Engineer: The site I'm looking at sets a mixed chemical problem. Acidic and basic side chains sit close to small nonpolar patches and an exposed tyrosine, so a binder has to cover the greasy parts without stranding charge. The target is S-adenosylmethionine decarboxylase proenzyme from Bdellovibrionales bacterium, possibly one domain of it. The binder is a nanobody, and both chains are numbered sequentially from their first residue.
Target sequence: MNLDPDMSPESEEFEHLLGLHTIVEYIGAEREVIAHASALEPILLEAVRVCGATYIDHRVNQFVPYGASGVVLIAESHISFHSWPEHCYMAMDLFTCNLSMDASGAVQYVADRIGAERFESRVLKRGF
Starting nanobody: EVQLVESGGGLVQAGGSLRLSCVASGITISGRVMAWYRQPPGNERDWVATITKSGTYYADSVKGRFTVSRDNAKNTLYLQMNSLEPEDTATYYCWDLNAQIWGQGTLVTVSS

The predicted pose of the binder on its target:
Amino acid sequence: MNLDPDMSPESEEFEHLLGLHTIVEYIGAEREVIAHASALEPILLEAVRVCGATYIDHRVNQFVPYGASGVVLIAESHISFHSWPEHCYMAMDLFTCNLSMDASGAVQYVADRIGAERFESRVLKRGF
Amino acid sequence: EVQLVESGGGLVQAGGSLRLSCVASGITISGRVMAWYRQPPGNERDWVATITKSGTYYADSVKGRFTVSRDNAKNTLYLQMNSLEPEDTATYYCWDLNAQIWGQGTLVTVSS
Repeated sequence: MNLDPDMSPESEEFEHLLGLHTIVEYIGAEREVIAHASALEPILLEAVRVCGATYIDHRVNQFVPYGASGVVLIAESHISFHSWPEHCYMAMDLFTCNLSMDASGAVQYVADRIGAERFESRVLKRGF
Repeated sequence: EVQLVESGGGLVQAGGSLRLSCVASGITISGRVMAWYRQPPGNERDWVATITKSGTYYADSVKGRFTVSRDNAKNTLYLQMNSLEPEDTATYYCWDLNAQIWGQGTLVTVSS
């Protein structure tokens, strides 16, 4: 990290702040929703619209006997997820190079659609 | 320039049917993620249906009554709406997820 003359405390962590990575734990999610890729696919695609990201492509995978994972490729980077229906839990991450993008609406939208009792999130700054 | 133009809205009695069209220009709709939304009077825009290359998906309130489809030769997305209810009254919008654009909307009014 470069200690430059910028007086802002946030700029002292990175000379080049390049991305924001939101990491989410969805807890107490509805098992029947997160068990199936077919249920999660439209939810994750709508999350792209909610956060204003630029969709490129996506792939989802159905696990046997249940559970799913997937990635939505966006111009700003990605959204990915992995569900554990047996734990009523889904992990999600949203990485964006658009520092003005507000992921909080998309995070809340997904929580609502999968019926999560709560979620925990944190934002990691990316850069050098 | 990419444009989406919705049509087919109008006044219909409860229990009736309508077919909405969304004609696209400036893009080829084959394989794209596209969706229908609706905005009831005085309310927010709600998701209705999505089509992807792998399938179609519906809001719970319209499952079994509405069908999204596309005709690639006409570059047109459709929403077939059956068993219409007064609660389906809204302006219906077409959305293309890649281009992030809306059409102008087409009004559907369902009378009892």
What does the starting design do there?

Analyst: First, a caution: every structure and every verdict on binding here is computed, and none is measured. In the model, the target offers a helix carrying E41, P42, L45, E46 and R49, a loop running from G52 to Y55, and a strand with D57 and H58. Binder V33, in CDR1, lies against L45 and Y55. In CDR2, T52 touches H58, K53 forms a salt bridge with D57, S54 hydrogen-bonds to E41, and Y57 covers S38, E41 and P42 while also hydrogen-bonding to E41. In CDR3, L97 nestles among L45, V48, R49 and Y55, N98 hydrogen-bonds to the backbone of Y55, and Q100 hydrogen-bonds to T54. Framework Y37 hydrogen-bonds to E46 and R49. This design is the first incumbent.

Engineer: Round one is Y57I+L97M, in CDR2 and CDR3. What is the expected effect on binding?

Analyst: Expected to diminish it, by a wide margin, so the incumbent stays. Y57 loses its aromatic ring and the hydroxyl that goes with its hydrogen bond to E41, while L97 gives way to a longer, more flexible side chain. The model settles on no reliable placement for the variant, and the two effects can't be separated.

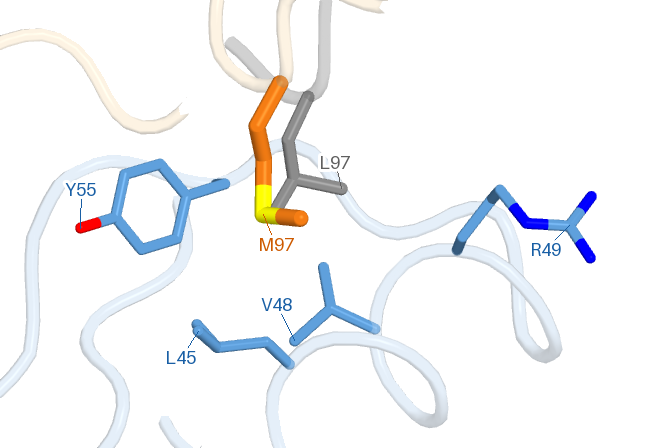
Close-up of L97M, with the old side chain in gray, the new one in orange, and target residues L45, V48, R49 and Y55 in blue. The close-ups each come from a single predicted structure, whose polar contacts are dashed; the text goes by what most predictions agree on, which may be fewer bonds.

Engineer: Next, T52I+Y57L+N98K on the same incumbent. Is binding better, or not?

Analyst: Not better; it's predicted to be much worse. The incumbent's T52 touches H58, Y57 covers E41 and P42, and N98 bonds to the backbone of Y55. All three change at once and the variant's pose is unreliable, so no single substitution takes the blame.

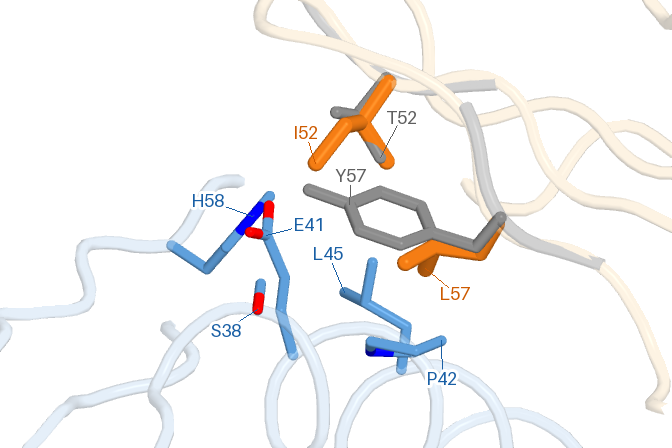
Close-up of Y57L and T52I, with the variant laid onto the earlier design's pose, near target residues S38, E41, P42, L45 and H58.

Engineer: Now T52I alone. Beneficial, detrimental or neutral?

Analyst: Detrimental, by prediction, though less severely than the previous two rounds. The incumbent's T52 rests on H58; I52 only grazes E41, L45 and H58. Nearby, K53 loses its salt bridge with D57 and S54 its hydrogen bond to E41. Isoleucine is larger than threonine, so it may need room that this version of CDR2 doesn't give. The incumbent is unchanged.

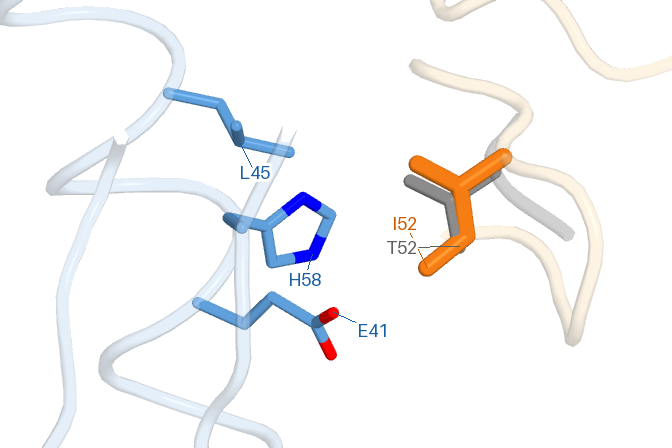
Close-up of T52I beside target residues E41, L45 and H58.

Engineer: S54P+L97G, again on the starting design. Does it help or hurt?

Analyst: It's predicted to hurt, badly. S54 offers E41 a hydrogen bond that proline's side chain can't replace, and glycine removes the whole side chain that L97 places among L45, V48, R49 and Y55. Either loss could matter. The model gives no dependable pose to choose between them, and the incumbent remains.

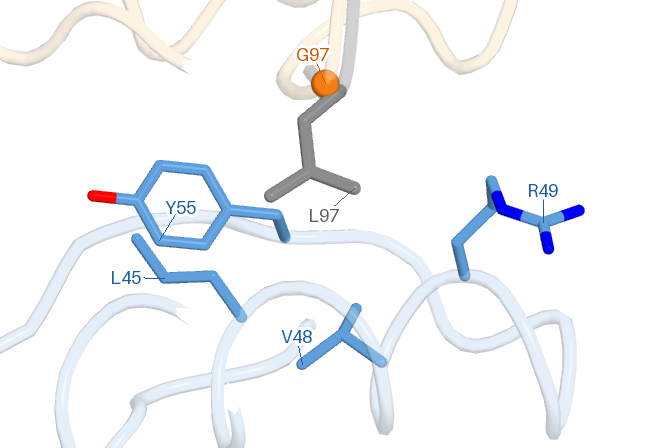
Close-up of L97G, with the variant laid onto the earlier design's pose, near target residues L45, V48, R49 and Y55.

Engineer: V33R+T52P+L97Y spreads across all three CDRs. Does this variant bind more or less avidly than the incumbent?

Analyst: Far less avidly, according to the prediction. V33 and L97 both touch L45 and Y55 in the incumbent, and T52 touches H58. The variant's placement can't be trusted, so this round says nothing about Y97 on its own. The starting design is still the one to beat.

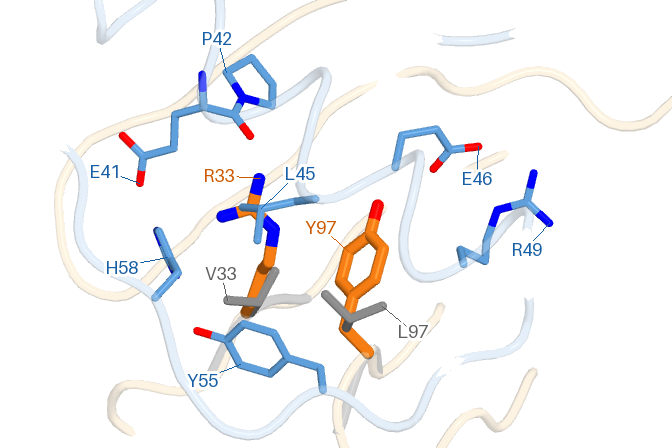
Close-up of L97Y and V33R, with the variant laid onto the earlier design's pose, near target residues E41, P42, L45, E46, R49, Y55 and H58.

Engineer: N98D is a single substitution in CDR3. What effect is expected?

Analyst: It's expected to diminish binding greatly. N98 hydrogen-bonds to the backbone of Y55 and lies against that residue. Aspartate is nearly the same size but carries a negative charge, so the likely inference is that this spot needs the neutral amide. No credible pose emerges for D98, and the incumbent holds.

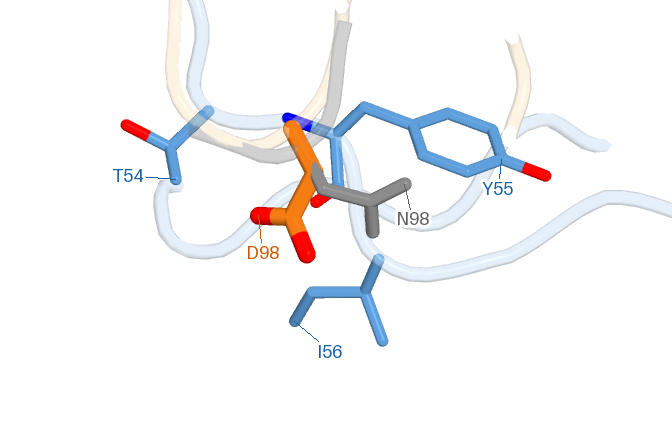
Close-up of N98D with target residues T54, Y55 and I56.

Engineer: V33R by itself, then. Is binding better?

Analyst: No, it's predicted to be far worse. V33 makes a small nonpolar contact with L45 and Y55. Arginine is long and charged, which probably suits that greasy spot poorly. The variant's pose is too uncertain to show where R33 goes. The incumbent doesn't change.

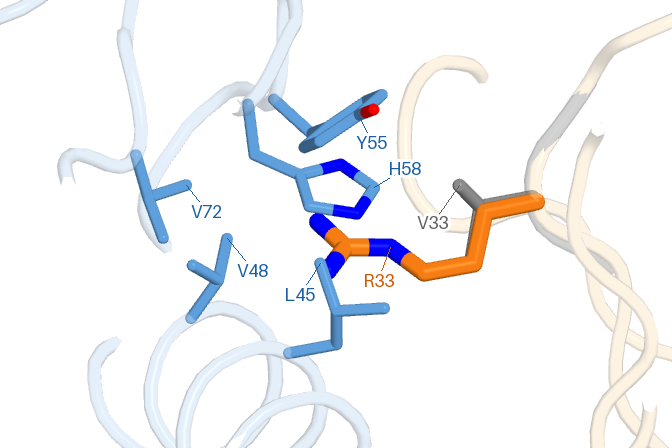
Close-up of V33R, with the variant laid onto the earlier design's pose, near target residues L45, V48, Y55, H58 and V72.

Engineer: And L97Y by itself? Choose a label.

Analyst: Beneficial, by prediction, and it becomes the new incumbent. Y97 keeps the contacts with L45, R49 and Y55, gives up V48, and pairs backbone to backbone with Y55. Q100 now also touches T54. There are costs: S54 loses its hydrogen bond to E41, and N98 no longer lies against Y55. A plausible reading is that a broad aromatic side chain covers this mixed patch better than leucine does.

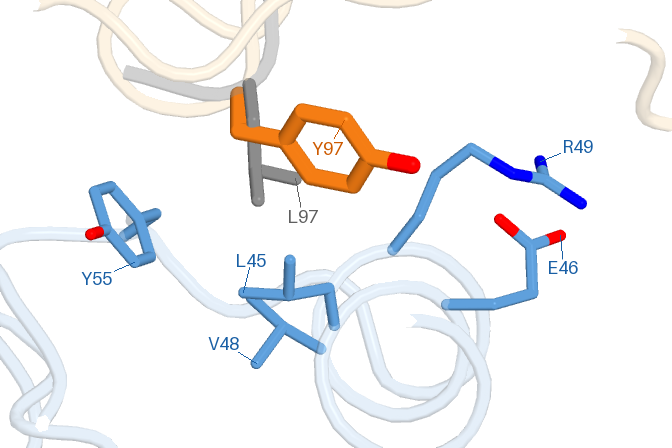
Close-up of L97Y with target residues L45, E46, V48, R49 and Y55.

Engineer: With Y97 carried forward, I'd like to know about T52I+Y97M. Help or hurt?

Analyst: Hurt, and heavily, in the prediction. Y97 gives up its aromatic ring for a flexible methionine, while T52 gives up its contact with H58. The pose is unreliable, so the shares can't be divided, though T52I was also predicted to be unfavorable alone in the starting design. The Y97 design remains the incumbent.

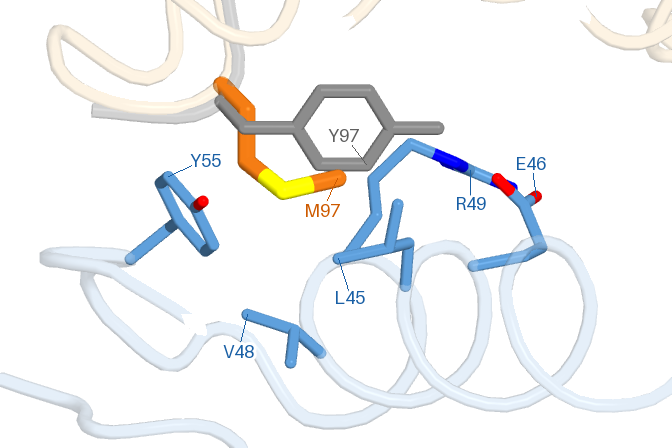
Close-up of Y97M with target residues L45, E46, V48, R49 and Y55.

Engineer: T50F+T52I puts two larger nonpolar side chains into CDR2. More avid than the incumbent, or less?

Analyst: Much less avid, as predicted. That isn't obvious from F50, which covers P42, L45 and E46 where T50 hardly reached L45. Q100 also gains hydrogen bonds to the backbone of G52 and A53. Against that, I52 only brushes E41, L45 and H58, and Y97 loses its backbone pairing with Y55. Crowding in CDR2 is one possible reason, but the contacts don't settle it. The incumbent stays.

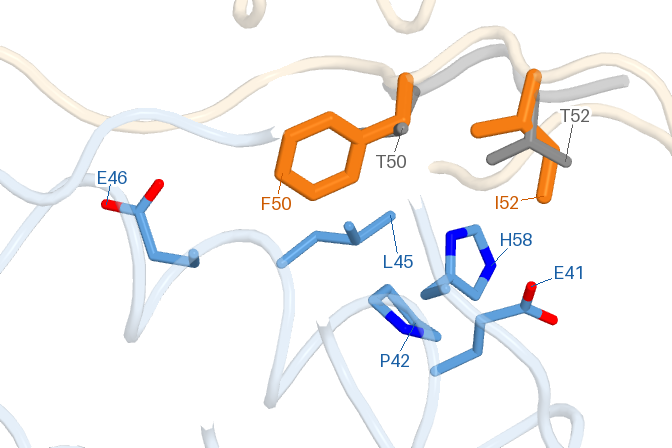
Close-up of T52I and T50F with target residues E41, P42, L45, E46 and H58.

Engineer: Suppose the same pair comes with a change in CDR3: T50F+T52I+Y97M. What's expected?

Analyst: Binding is expected to diminish, though not as drastically as in the last round. F50 rests on L45 and E46, and I52 again makes only glancing contact. M97 keeps L45 and Y55 but loses R49 and the backbone pairing, and V33 lets go of L45. The contacts don't explain why the drop is smaller with methionine present. The incumbent is still the Y97 design.

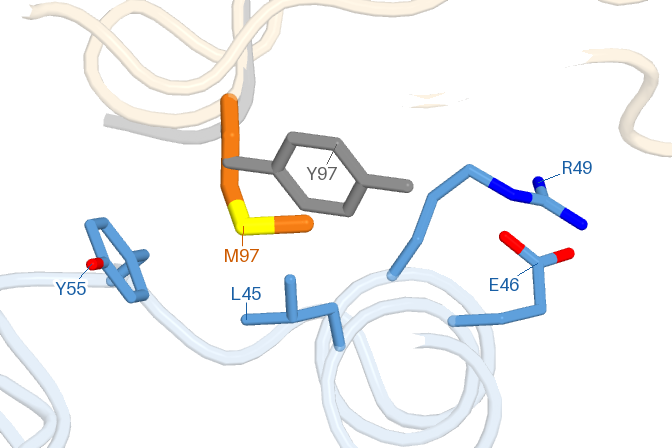
Close-up of Y97M with target residues L45, E46, R49 and Y55.

Engineer: Y57R+Y97L, on that same incumbent. Is binding better after it?

Analyst: No; much worse, by prediction. Arginine's positive charge might look attractive beside E41, but it replaces an aromatic side chain that also covers P42. Y97L, meanwhile, undoes the substitution that made this design the incumbent. The model finds no firm pose, and the two changes can't be told apart, so the incumbent is kept.

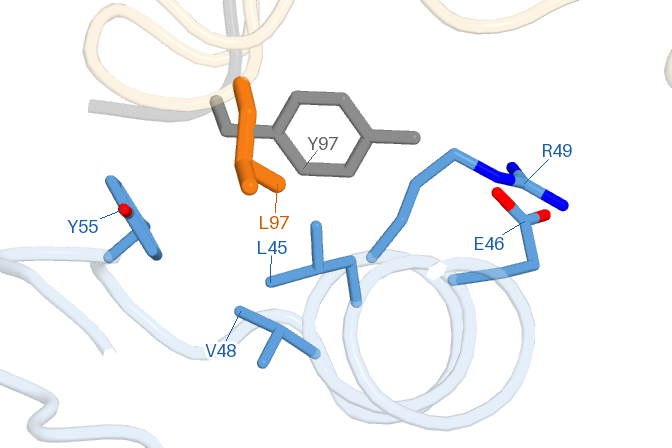
Close-up of Y97L with target residues L45, E46, V48, R49 and Y55.

Engineer: T52S+S54G trims two CDR2 side chains. Which label?

Analyst: Detrimental, strongly so in the prediction. S52 gains a hydrogen bond to E41 but drops the contact with H58, perhaps because serine is smaller than threonine. G54 hardly meets E41, but neither did S54 in this incumbent. Q100 gains a hydrogen bond to the backbone of A53, while Y97 loses its backbone pairing with Y55. These mixed changes don't fully explain so large a drop. The incumbent stands.

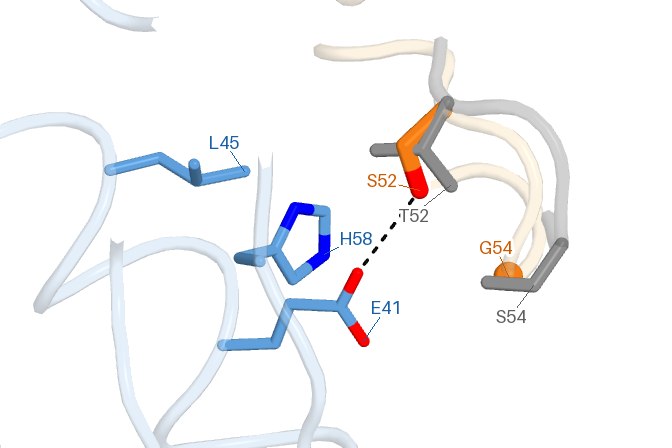
Close-up of T52S and S54G with target residues E41, L45 and H58.

Engineer: T50F+T52I+Y57I returns to the larger CDR2 pair and adds a change at 57. Does it help or hurt?

Analyst: It helps, in the prediction, and all three substitutions carry forward with Y97 as the new incumbent. F50 covers P42, L45 and E46, I52 now properly touches H58, and I57 keeps E41 and P42 without the tyrosine's hydrogen bond. Y97 swaps its backbone pairing for a side-chain hydrogen bond to the backbone of L45. T50F+T52I without Y57I was predicted to be far worse, so Y57I makes the difference in this setting. Isoleucine is smaller than tyrosine, which may relieve crowding.

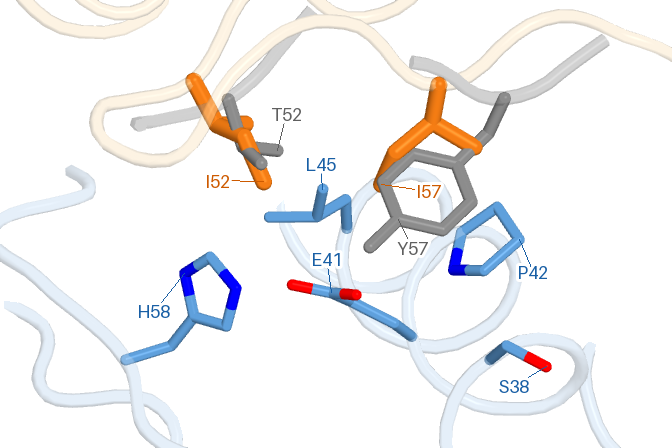
Close-up of Y57I and T52I with target residues S38, E41, P42, L45 and H58.

Engineer: From there, F50D+Q100G. More avid, or less?

Analyst: Far less avid, the model predicts. F50 covers P42, L45 and E46, and aspartate would bring a negative charge near acidic E46. Q100 hydrogen-bonds to T54 and to the backbone of G52 and A53; glycine has no side chain to do that. Both losses are plausible causes, but they come together and the pose is unreliable. The incumbent is retained.

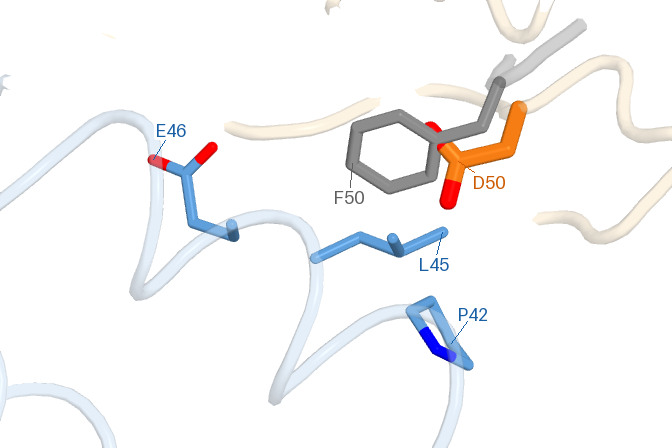
Close-up of F50D with target residues P42, L45 and E46.

Engineer: I57S is a lone substitution on the same incumbent. What's its expected effect?

Analyst: It's expected to diminish binding severely. I57 lies against E41 and P42. Serine is smaller and polar, so it probably covers P42 too poorly, although no trustworthy pose shows this directly. The incumbent keeps I57.

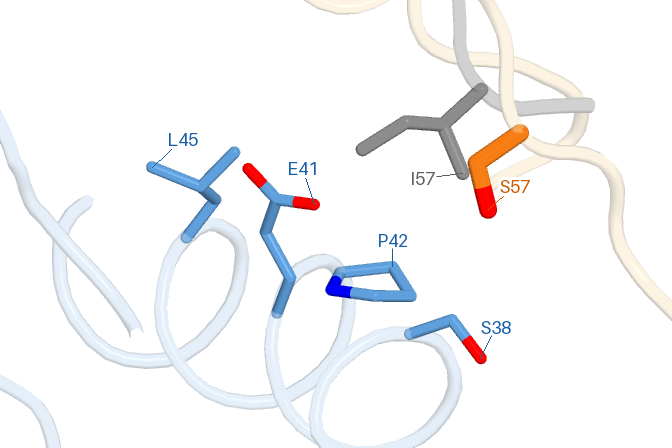
Close-up of I57S with target residues S38, E41, P42 and L45.

Engineer: F50L+Y97F changes one side chain in CDR2 and one in CDR3. Is binding better, or not?

Analyst: Better, yes, by prediction, and both substitutions are carried forward. L50 keeps P42 but gives up L45 and E46, while W47 picks up a contact with E46. F97 loses the side-chain hydrogen bond to the backbone of L45 and the contacts with L45 and V48, but stays on Y55 and regains the backbone pairing there. Binder D46 now sits near target E46, a like-charge pairing that looks unhelpful. Phenylalanine keeps the aromatic ring without the hydroxyl, yet the contacts alone don't explain the gain, and neither substitution can claim it.

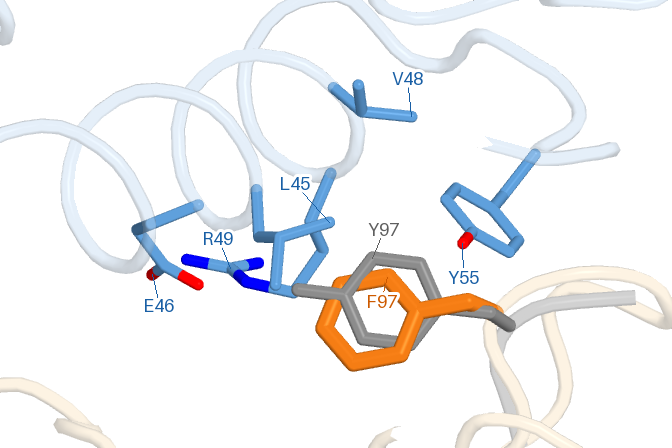
Close-up of Y97F with target residues L45, E46, V48, R49 and Y55.

Engineer: Which design stands as the best overall, then?

Analyst: This last one, which carries T50L+T52I+Y57I+L97F relative to the start. It's predicted to bind far better than the starting design, and its modelled interface is confident. Whether it really binds is unknown.
Final nanobody: EVQLVESGGGLVQAGGSLRLSCVASGITISGRVMAWYRQPPGNERDWVALIIKSGTIYADSVKGRFTVSRDNAKNTLYLQMNSLEPEDTATYYCWDFNAQIWGQGTLVTVSS

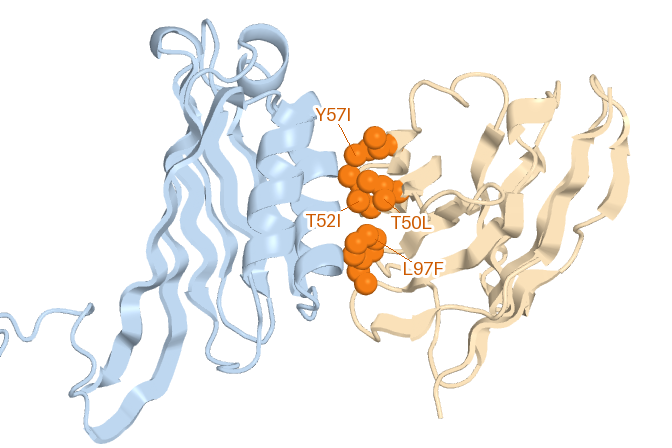
The whole final complex, with the target in pale blue, the binder in pale orange, and the side chains that differ from the start shown as orange spheres.

Engineer: So what does this target want from a binder?

Analyst: The predictions favor a nonpolar CDR2 whose side chains fit together. Position 57 faces E41 and P42. Isoleucine works there once 50 and 52 are also nonpolar, and serine in its place is strongly disfavored. Position 50 accepts phenylalanine or leucine against P42 in successful combinations; aspartate appears only in a failed pair, so avoiding it is sensible but unproven. Isoleucine at 52 depends on its neighbors: it's unfavorable alone in the starting design, yet part of the best one, where it touches H58.

In CDR3, position 97 favors an aromatic side chain against Y55. Tyrosine beats leucine in a direct comparison, and phenylalanine succeeds alongside F50L. Methionine and glycine appear only in losing combinations, so the case against them is weaker. Keep N98, whose neutral side chain hydrogen-bonds to the backbone of Y55; aspartate is strongly disfavored. Q100 is worth keeping for its hydrogen bonds to the loop, though its loss was never tested alone.

At 33, keep a small nonpolar residue near Y55 and avoid arginine. K53 suits D57 through opposite charge, and Y37 hydrogen-bonds to E46 and R49, while W95 and W102 lie against R49; none of these four was varied. Above all, avoid placing charge on the nonpolar patches, and judge CDR2 substitutions together, because the same side chain can be predicted to fail in one setting and succeed in another.